The target was a response regulatory domain-containing protein from an Acidobacteriota bacterium.

Target sequence: MPRVLIVDDQKFVRDALRDLLAAKEPYWELSEAANGHEAVDLVRRTTPEVVVLDIVMDGMGGVAAAYEIQAIAPETKIVFISTHYTVGEASIITHLVGTGAFVQKADTARLLIPTIKRLLEEAGQPA

Starting nanobody, numbered sequentially along the chain: QVQLVESGGGLVQPGRSLRLSCAASGYLSRILDMAWYRQAPGKQRELVASISVLGSTNYADSVKGRFTISRDNGKNTVYLQMNSLKPEDTAVYYCNVYGLPYWGQGTQVTVSS

This is the structural model for those sequences.
């Protein structure tokens, strides 16, 4: 049963993502964090398989959170979400963090679950 | 790649001001948290000021009210305005992408009469 942590500083976004995932994947265990520090603390305690992580958050931003998450839980997969990002920004983040898939917030209904499933298959289901 | 180049250091008298700049050779956007650190001889590198992706700032107690961190994402540059400088502020100043190991070469600030 995959554990998925949803991280975004806007409650409306967290609610929408939770509702999307719960409706389509009722066996996934969902948790939430409102900021990067809370996300890192939850990852340290619970080591979720996937973190869905907003890039632009106040305080500890998504890139810094992802870097820390990879240091403490290298098996945890990261899906970055953002209202807007460029190929250049995605490339910089991948270079800095060493990993991560990217989904624009407008595309989450179509792409988020397939992206998470792909990452779970890569991590937990060798050949 | 991300490379960080600090500039604006120098020798100044106590009570004077300097403005440090940090230019990134890569894309320095509003998606990266940035910080200034300093290291005096024989001491550990310490956080001086930070600025989040949304503009939220934090300062070490020793510089609060005297130093101001800011960013210009259009120029890929982060600034540290240092007012009312004291001899205790003498150090090499480094900028960094928050939480990541990408250090520039630093810029020396010496406050001496």

Every structure and binding outcome described here came from computational prediction, not from measurement.

## Candidate 1: V53→F + L54→G

The CDR2 mutations V53→F + L54→G seemed, in the prediction, to hurt binding. In the starting design, both binder residues rested against target V56, and L54 also met target D58. The variant could not be placed reliably on the target, so its contacts were unknown. A bulky ring at 53 may have crowded this loop, but neither mutation was tested alone. The starting sequence remained the working design.

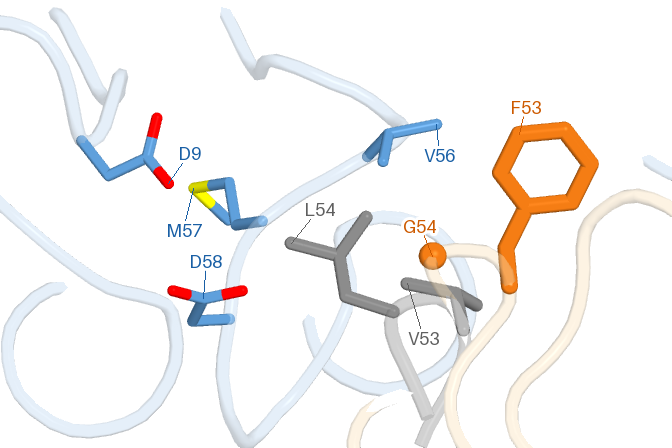
V53→F + L54→G near target V56, M57 and D58, with old side chains in gray, new ones in orange and target residues in blue. Only one of the repeated predictions is pictured each time, with dashes for its possible hydrogen bonds; the description keeps to bonds found in a majority of the models.

## Candidate 2: Y27→W + S29→Q

With Y27→W + S29→Q in CDR1, predicted engagement of the target waned. Binder Y27 had hydrogen-bonded to target E89 and leaned on both E89 and I92, while binder S29 only grazed E89. Tryptophan is larger and lacks tyrosine's hydroxyl, which could have mattered, but the model found no dependable arrangement in which to check this. The pair was dropped.

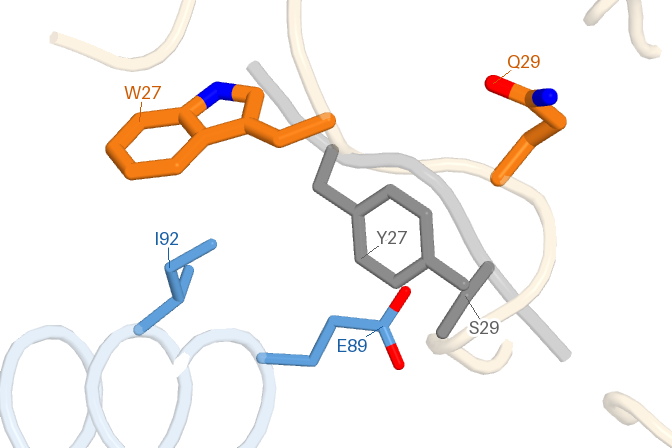
Y27→W + S29→Q beside target E89 and I92.

## Candidate 3: Y27→K + I31→P

Y27→K + I31→P was predicted to leave the binder holding the target less tightly. Besides removing the tyrosine, it replaced binder I31, which had nestled against target I55, E89 and I93. Lysine might in principle pair with E89, but proline restricts the backbone and cannot fill space as isoleucine does. No trustworthy complex emerged to separate these effects, and neither mutation was kept.

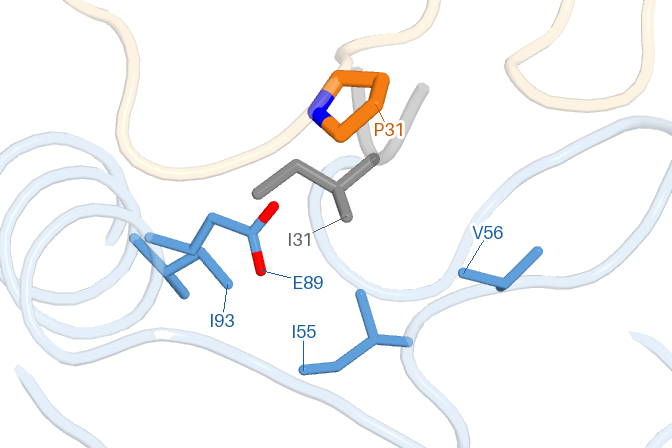
I31→P, laid onto the earlier design's pose, with target I55, V56, E89 and I93.

## Candidate 4: L28→A

For L28→A in CDR1, the computed verdict was a probable gain in affinity. Neither leucine nor alanine held a steady contact with the target, so local contacts did not explain it. Elsewhere, binder V2 newly met target L96, and binder L100 reached target V63. Trimming a side chain that did little at the interface may have let the nanobody settle differently. This became the working design.

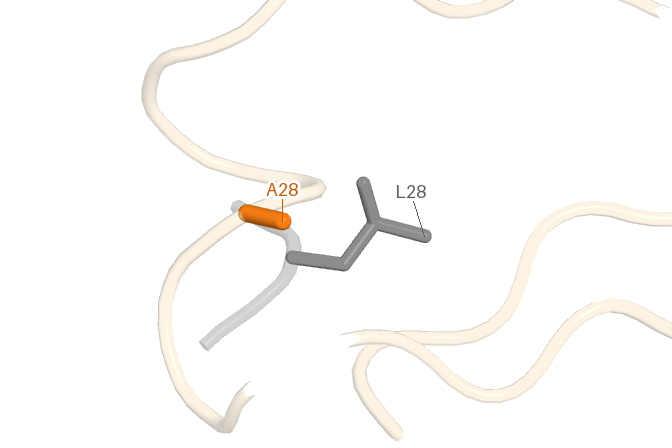
L28→A, with no target residue close enough to be drawn.

## Candidate 5: R30→K + G99→F

The calculations indicated that R30→K + G99→F strongly disfavored complex formation. Binder R30, in CDR1, had formed a salt bridge with target E89, while G99, in CDR3, had only brushed target A64 and Y67. Lysine keeps the charge but has less reach and fewer hydrogen-bond donors than arginine, and phenylalanine adds a large nonpolar ring. With no reliable placement of the variant, either could have been responsible. Both were discarded.

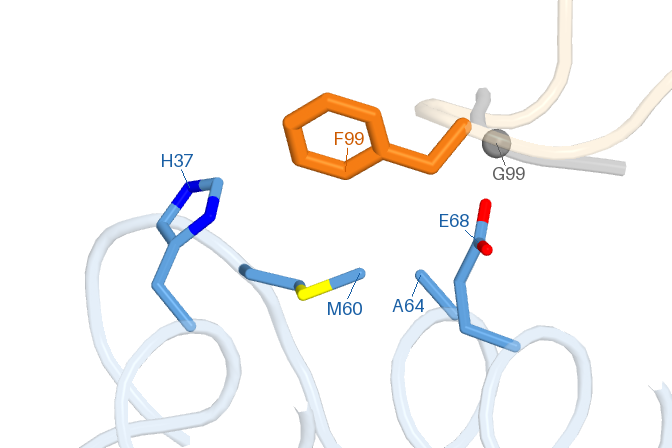
G99→F near target H37, M60, A64 and E68.

## Candidate 6: L54→G + Y102→V

In the model, L54→G + Y102→V seemed to help binding. Both mutations gave up direct contact: binder L54 had lain against target V56, M57 and D58, whereas glycine just skimmed the last two, and valine at 102, in CDR3, retained little of the tyrosine's contact with target L96.

The gains appeared nearby in CDR2. Binder S52 settled against target G59 and hydrogen-bonded to its backbone, and the backbone of binder S56 bonded to target D58. Glycine may have let the two loops fit together more closely, though the credit belonged to the pair. Both were carried forward. In hindsight, this also cast suspicion on V53→F in candidate 1.

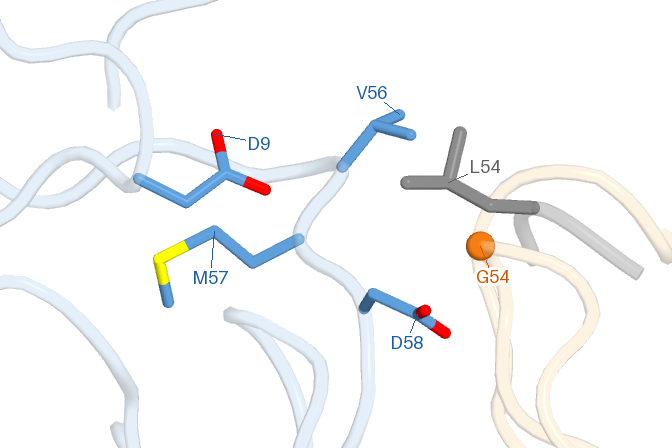
L54→G beside target V56, M57 and D58.

## Candidate 7: G99→Y + L100→M

Computed engagement of the target intensified with G99→Y + L100→M in CDR3. Where binder G99 had scarcely reached target Y67, tyrosine hydrogen-bonded to target H37 and lay against H37, M60 and A64. Methionine kept the leucine's contacts with target A64, Y67 and L96 and added V63. The hydrogen bond from binder S52 to target G59 was lost.

Tyrosine plausibly suited this spot because its ring covered nonpolar surface while its hydroxyl found a polar partner, something the phenylalanine of candidate 5 could not offer. Both mutations joined the working design.

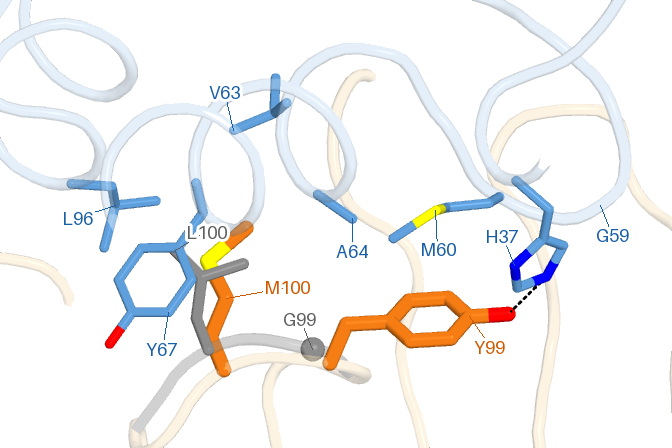
G99→Y + L100→M among target H37, M60, V63, A64, Y67 and L96.

## Candidate 8: D33→E

D33→E in CDR1 was expected to leave the binder gripping the target far less tightly. Binder D33 had hydrogen-bonded to the backbone of target G61, and the glutamate variant yielded no credible complex. Because this lone mutation preserved the charge, length was the likely problem: one extra methylene could push the carboxylate past a backbone partner with little freedom to follow. D33 stayed.

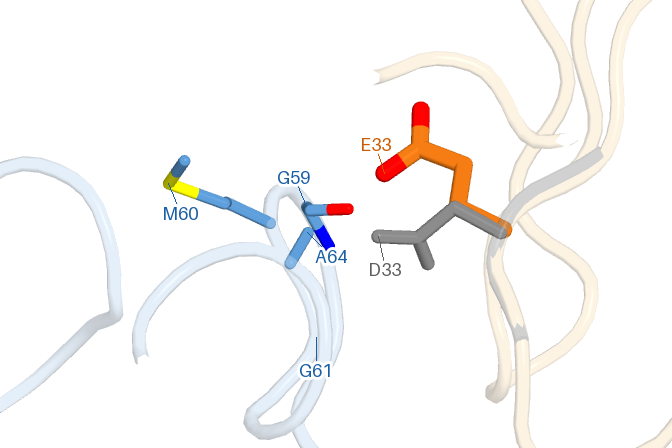
D33→E, laid onto the earlier design's pose, with target G59, M60, G61 and A64.

## Candidate 9: I31→L

The prediction for I31→L was probably no real difference in affinity. Leucine kept the isoleucine's contacts with target I55, E89 and I93 but lost I92. Binder A28 gained a contact with target E89, while binder Q1 lost one with target H95. This largely hydrophobic patch appeared to accept either isomer, and the working design kept I31.

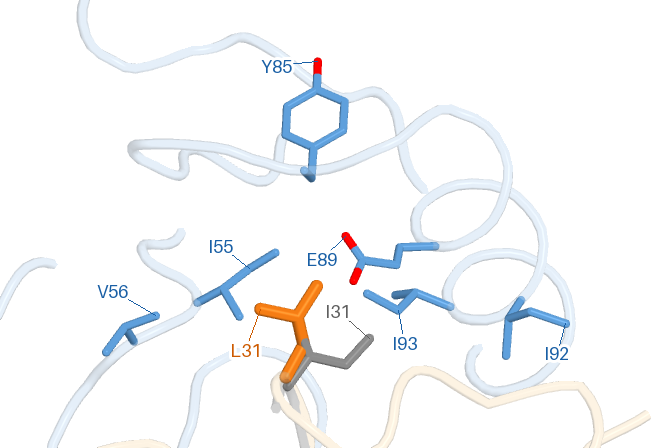
I31→L among target I55, Y85, E89, I92 and I93.

## Candidate 10: I31→L + M100→L

By calculation, I31→L + M100→L was roughly neutral toward complex formation. Binder L31 again let go of target I92, and binder A28 now met both E89 and I92. Leucine at 100 lost target V63 but held A64, Y67 and L96. That methionine could be given up so cheaply suggested that tyrosine had mattered more in candidate 7. The working design was unchanged.

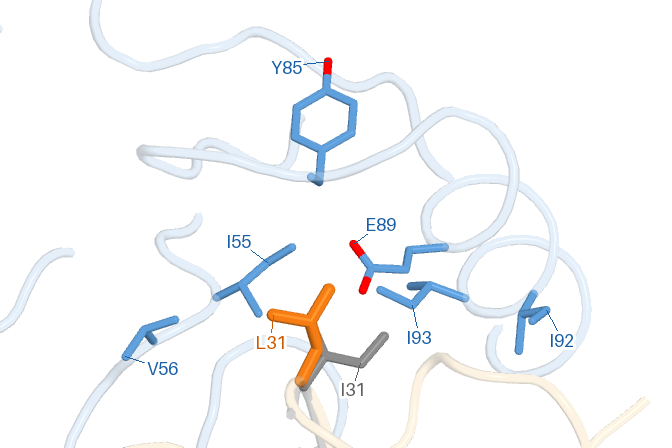
I31→L with target I55, V56, E89, I92 and I93.

## Candidate 11: G26→T + M100→L

G26→T + M100→L seemed not to matter for predicted binding. Binder G26, in CDR1, had been in faint contact with target I92, and threonine found no steady partner. Leucine at 100 once more lost only target V63, further evidence that either hydrophobic side chain could serve there. Neither mutation was adopted.

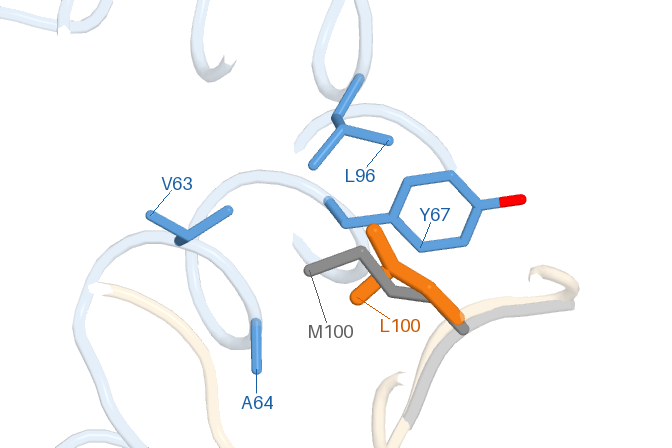
M100→L against target V63, A64, Y67 and L96.

## Candidate 12: G26→T + Y99→G

Modelled engagement of the target weakened with G26→T + Y99→G. Binder T26 did rest against target I92 this time. However, glycine at 99 surrendered the hydrogen bond to target H37 and the ring's contacts with H37, M60 and A64, leaving only a light touch on Y67. Since G26→T had been tolerated in candidate 11, losing the tyrosine was the likelier cause. The pair was set aside.

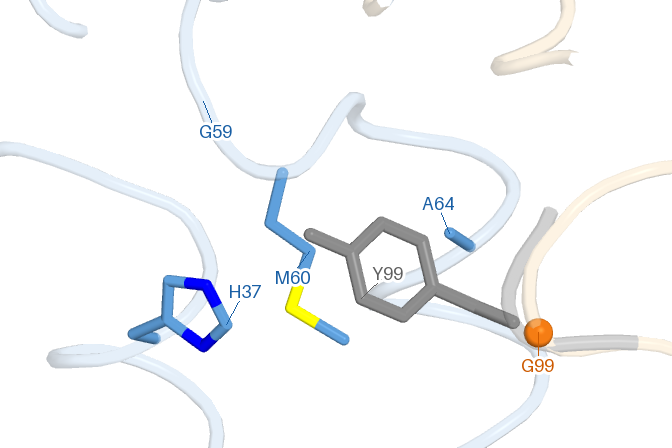
Y99→G near target H37, G59, M60 and A64.

## Candidate 13: Y98→F + Y99→Q

According to the model, Y98→F + Y99→Q probably left the binder attached much less tightly. Binder position 98 only grazed target A64 with either ring. Glutamine at 99 made no hydrogen bond to target H37 and merely skirted H37, M60, A64 and Y67, although binder Y27 gained a contact with target I92. A flexible polar side chain was apparently a poor substitute for tyrosine, but removing the hydroxyl at 98 may also have contributed. Both tyrosines stayed.

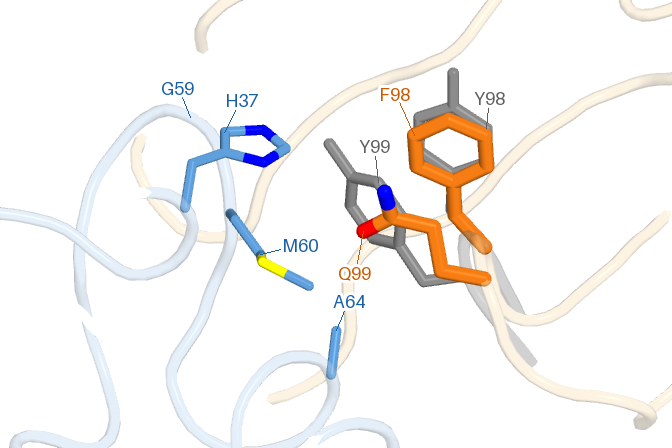
Y98→F + Y99→Q near target H37, G59, M60 and A64.

## Candidate 14: G26→M + A28→D

The computed reading of G26→M + A28→D was a probable large loss in affinity. Both original binder residues had sat at the fringe of target I92, and the variant could not be positioned with confidence. Aspartate would bring a negative charge close to acidic target E89 and nonpolar I92, while methionine might crowd the loop. These remained conjectures, and the pair was rejected.

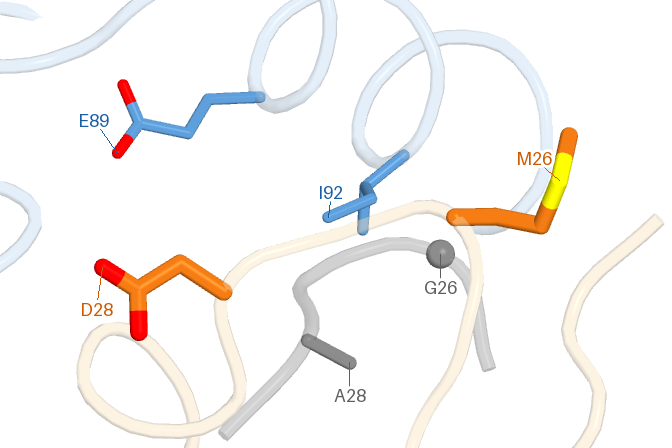
G26→M + A28→D beside target E89 and I92.

## Candidate 15: G26→T

The calculations found G26→T alone about neutral toward complex formation. Like the glycine before it, binder T26 made only glancing contact with target I92. The mutation was not taken up, but it strengthened the case that Y99→G had caused the decline in candidate 12.

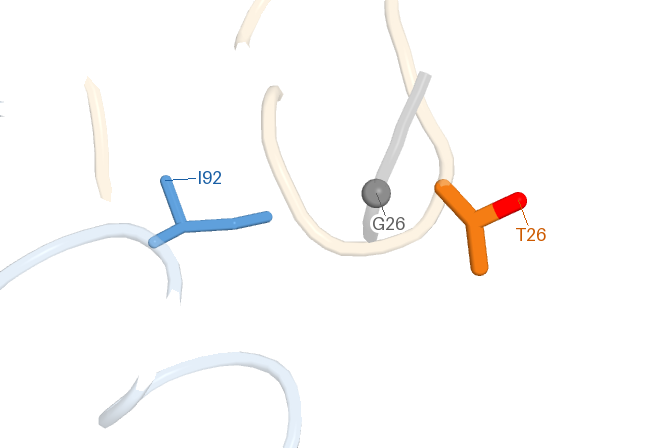
G26→T next to target I92.

## Candidate 16: G26→T + I31→L

G26→T + I31→L appeared, in the prediction, to help binding. Binder L31 kept target I55, E89 and I93 while releasing I92. Binder T26 now sat against I92, and binder A28 met both E89 and I92. In CDR2, binder S56 was seen resting against target D58, with a hydrogen bond to it lost.

Each mutation had been neutral alone, so the benefit seemed to need both, perhaps because leucine shifted CDR1 enough for threonine to reach I92. Both entered the working design.

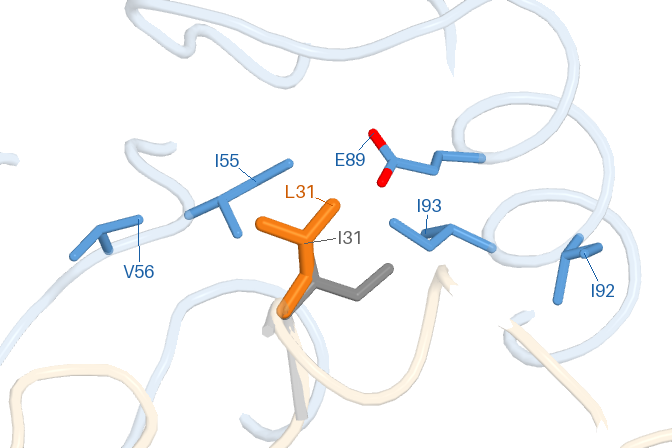
I31→L surrounded by target I55, V56, E89, I92 and I93.

## The final design

Candidate 16 was the best overall, with a confidently modelled interface and far better predicted binding than the start. It carried G26→T + L28→A + I31→L + L54→G + G99→Y + L100→M + Y102→V.

Final sequence: QVQLVESGGGLVQPGRSLRLSCAASTYASRLLDMAWYRQAPGKQRELVASISVGGSTNYADSVKGRFTISRDNGKNTVYLQMNSLKPEDTAVYYCNVYYMPVWGQGTQVTVSS

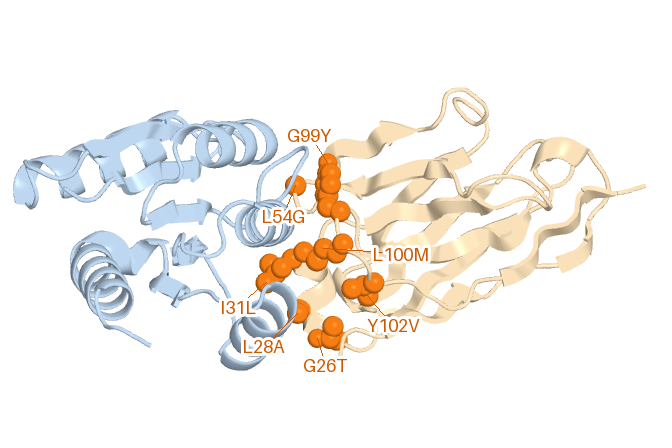
The whole final complex, with the target in pale blue, the binder in pale orange and side chains that differ from the start as orange spheres.

## What this target wants from a binder

In CDR1, the predictions favored aspartate at 33 to reach the backbone of target G61. They also supported keeping R30, which in the final model paired with target E89 and bonded to the backbone of H84. Aliphatic side chains at binder 31 and 32 covered target I55, I93, V63 and L96. Alanine at 28 suited the area by target E89 and I92, as did threonine at 26 when combined with L31.

In CDR2, the favored design used small residues to follow the target's loop from V56 to G59. Binder V53 met target V56, and binder G54 bonded backbone to backbone with M57. Binder S52 and S56 lay along D58 and G59, with S56 hydrogen-bonding to both in the final model.

In CDR3, the predictions favored tyrosine at 99, with its hydrogen bond to target H37 and its ring over M60 and A64. Methionine or leucine at 100 covered target A64 and Y67, and binder P101 added to the contact with Y67.

The clearest things to avoid were lengthening D33 and giving up Y99. Lower predicted binding also accompanied phenylalanine at 53, tryptophan or lysine at 27, lysine at 30, proline at 31, methionine at 26 and aspartate at 28, though each was tried only alongside another mutation.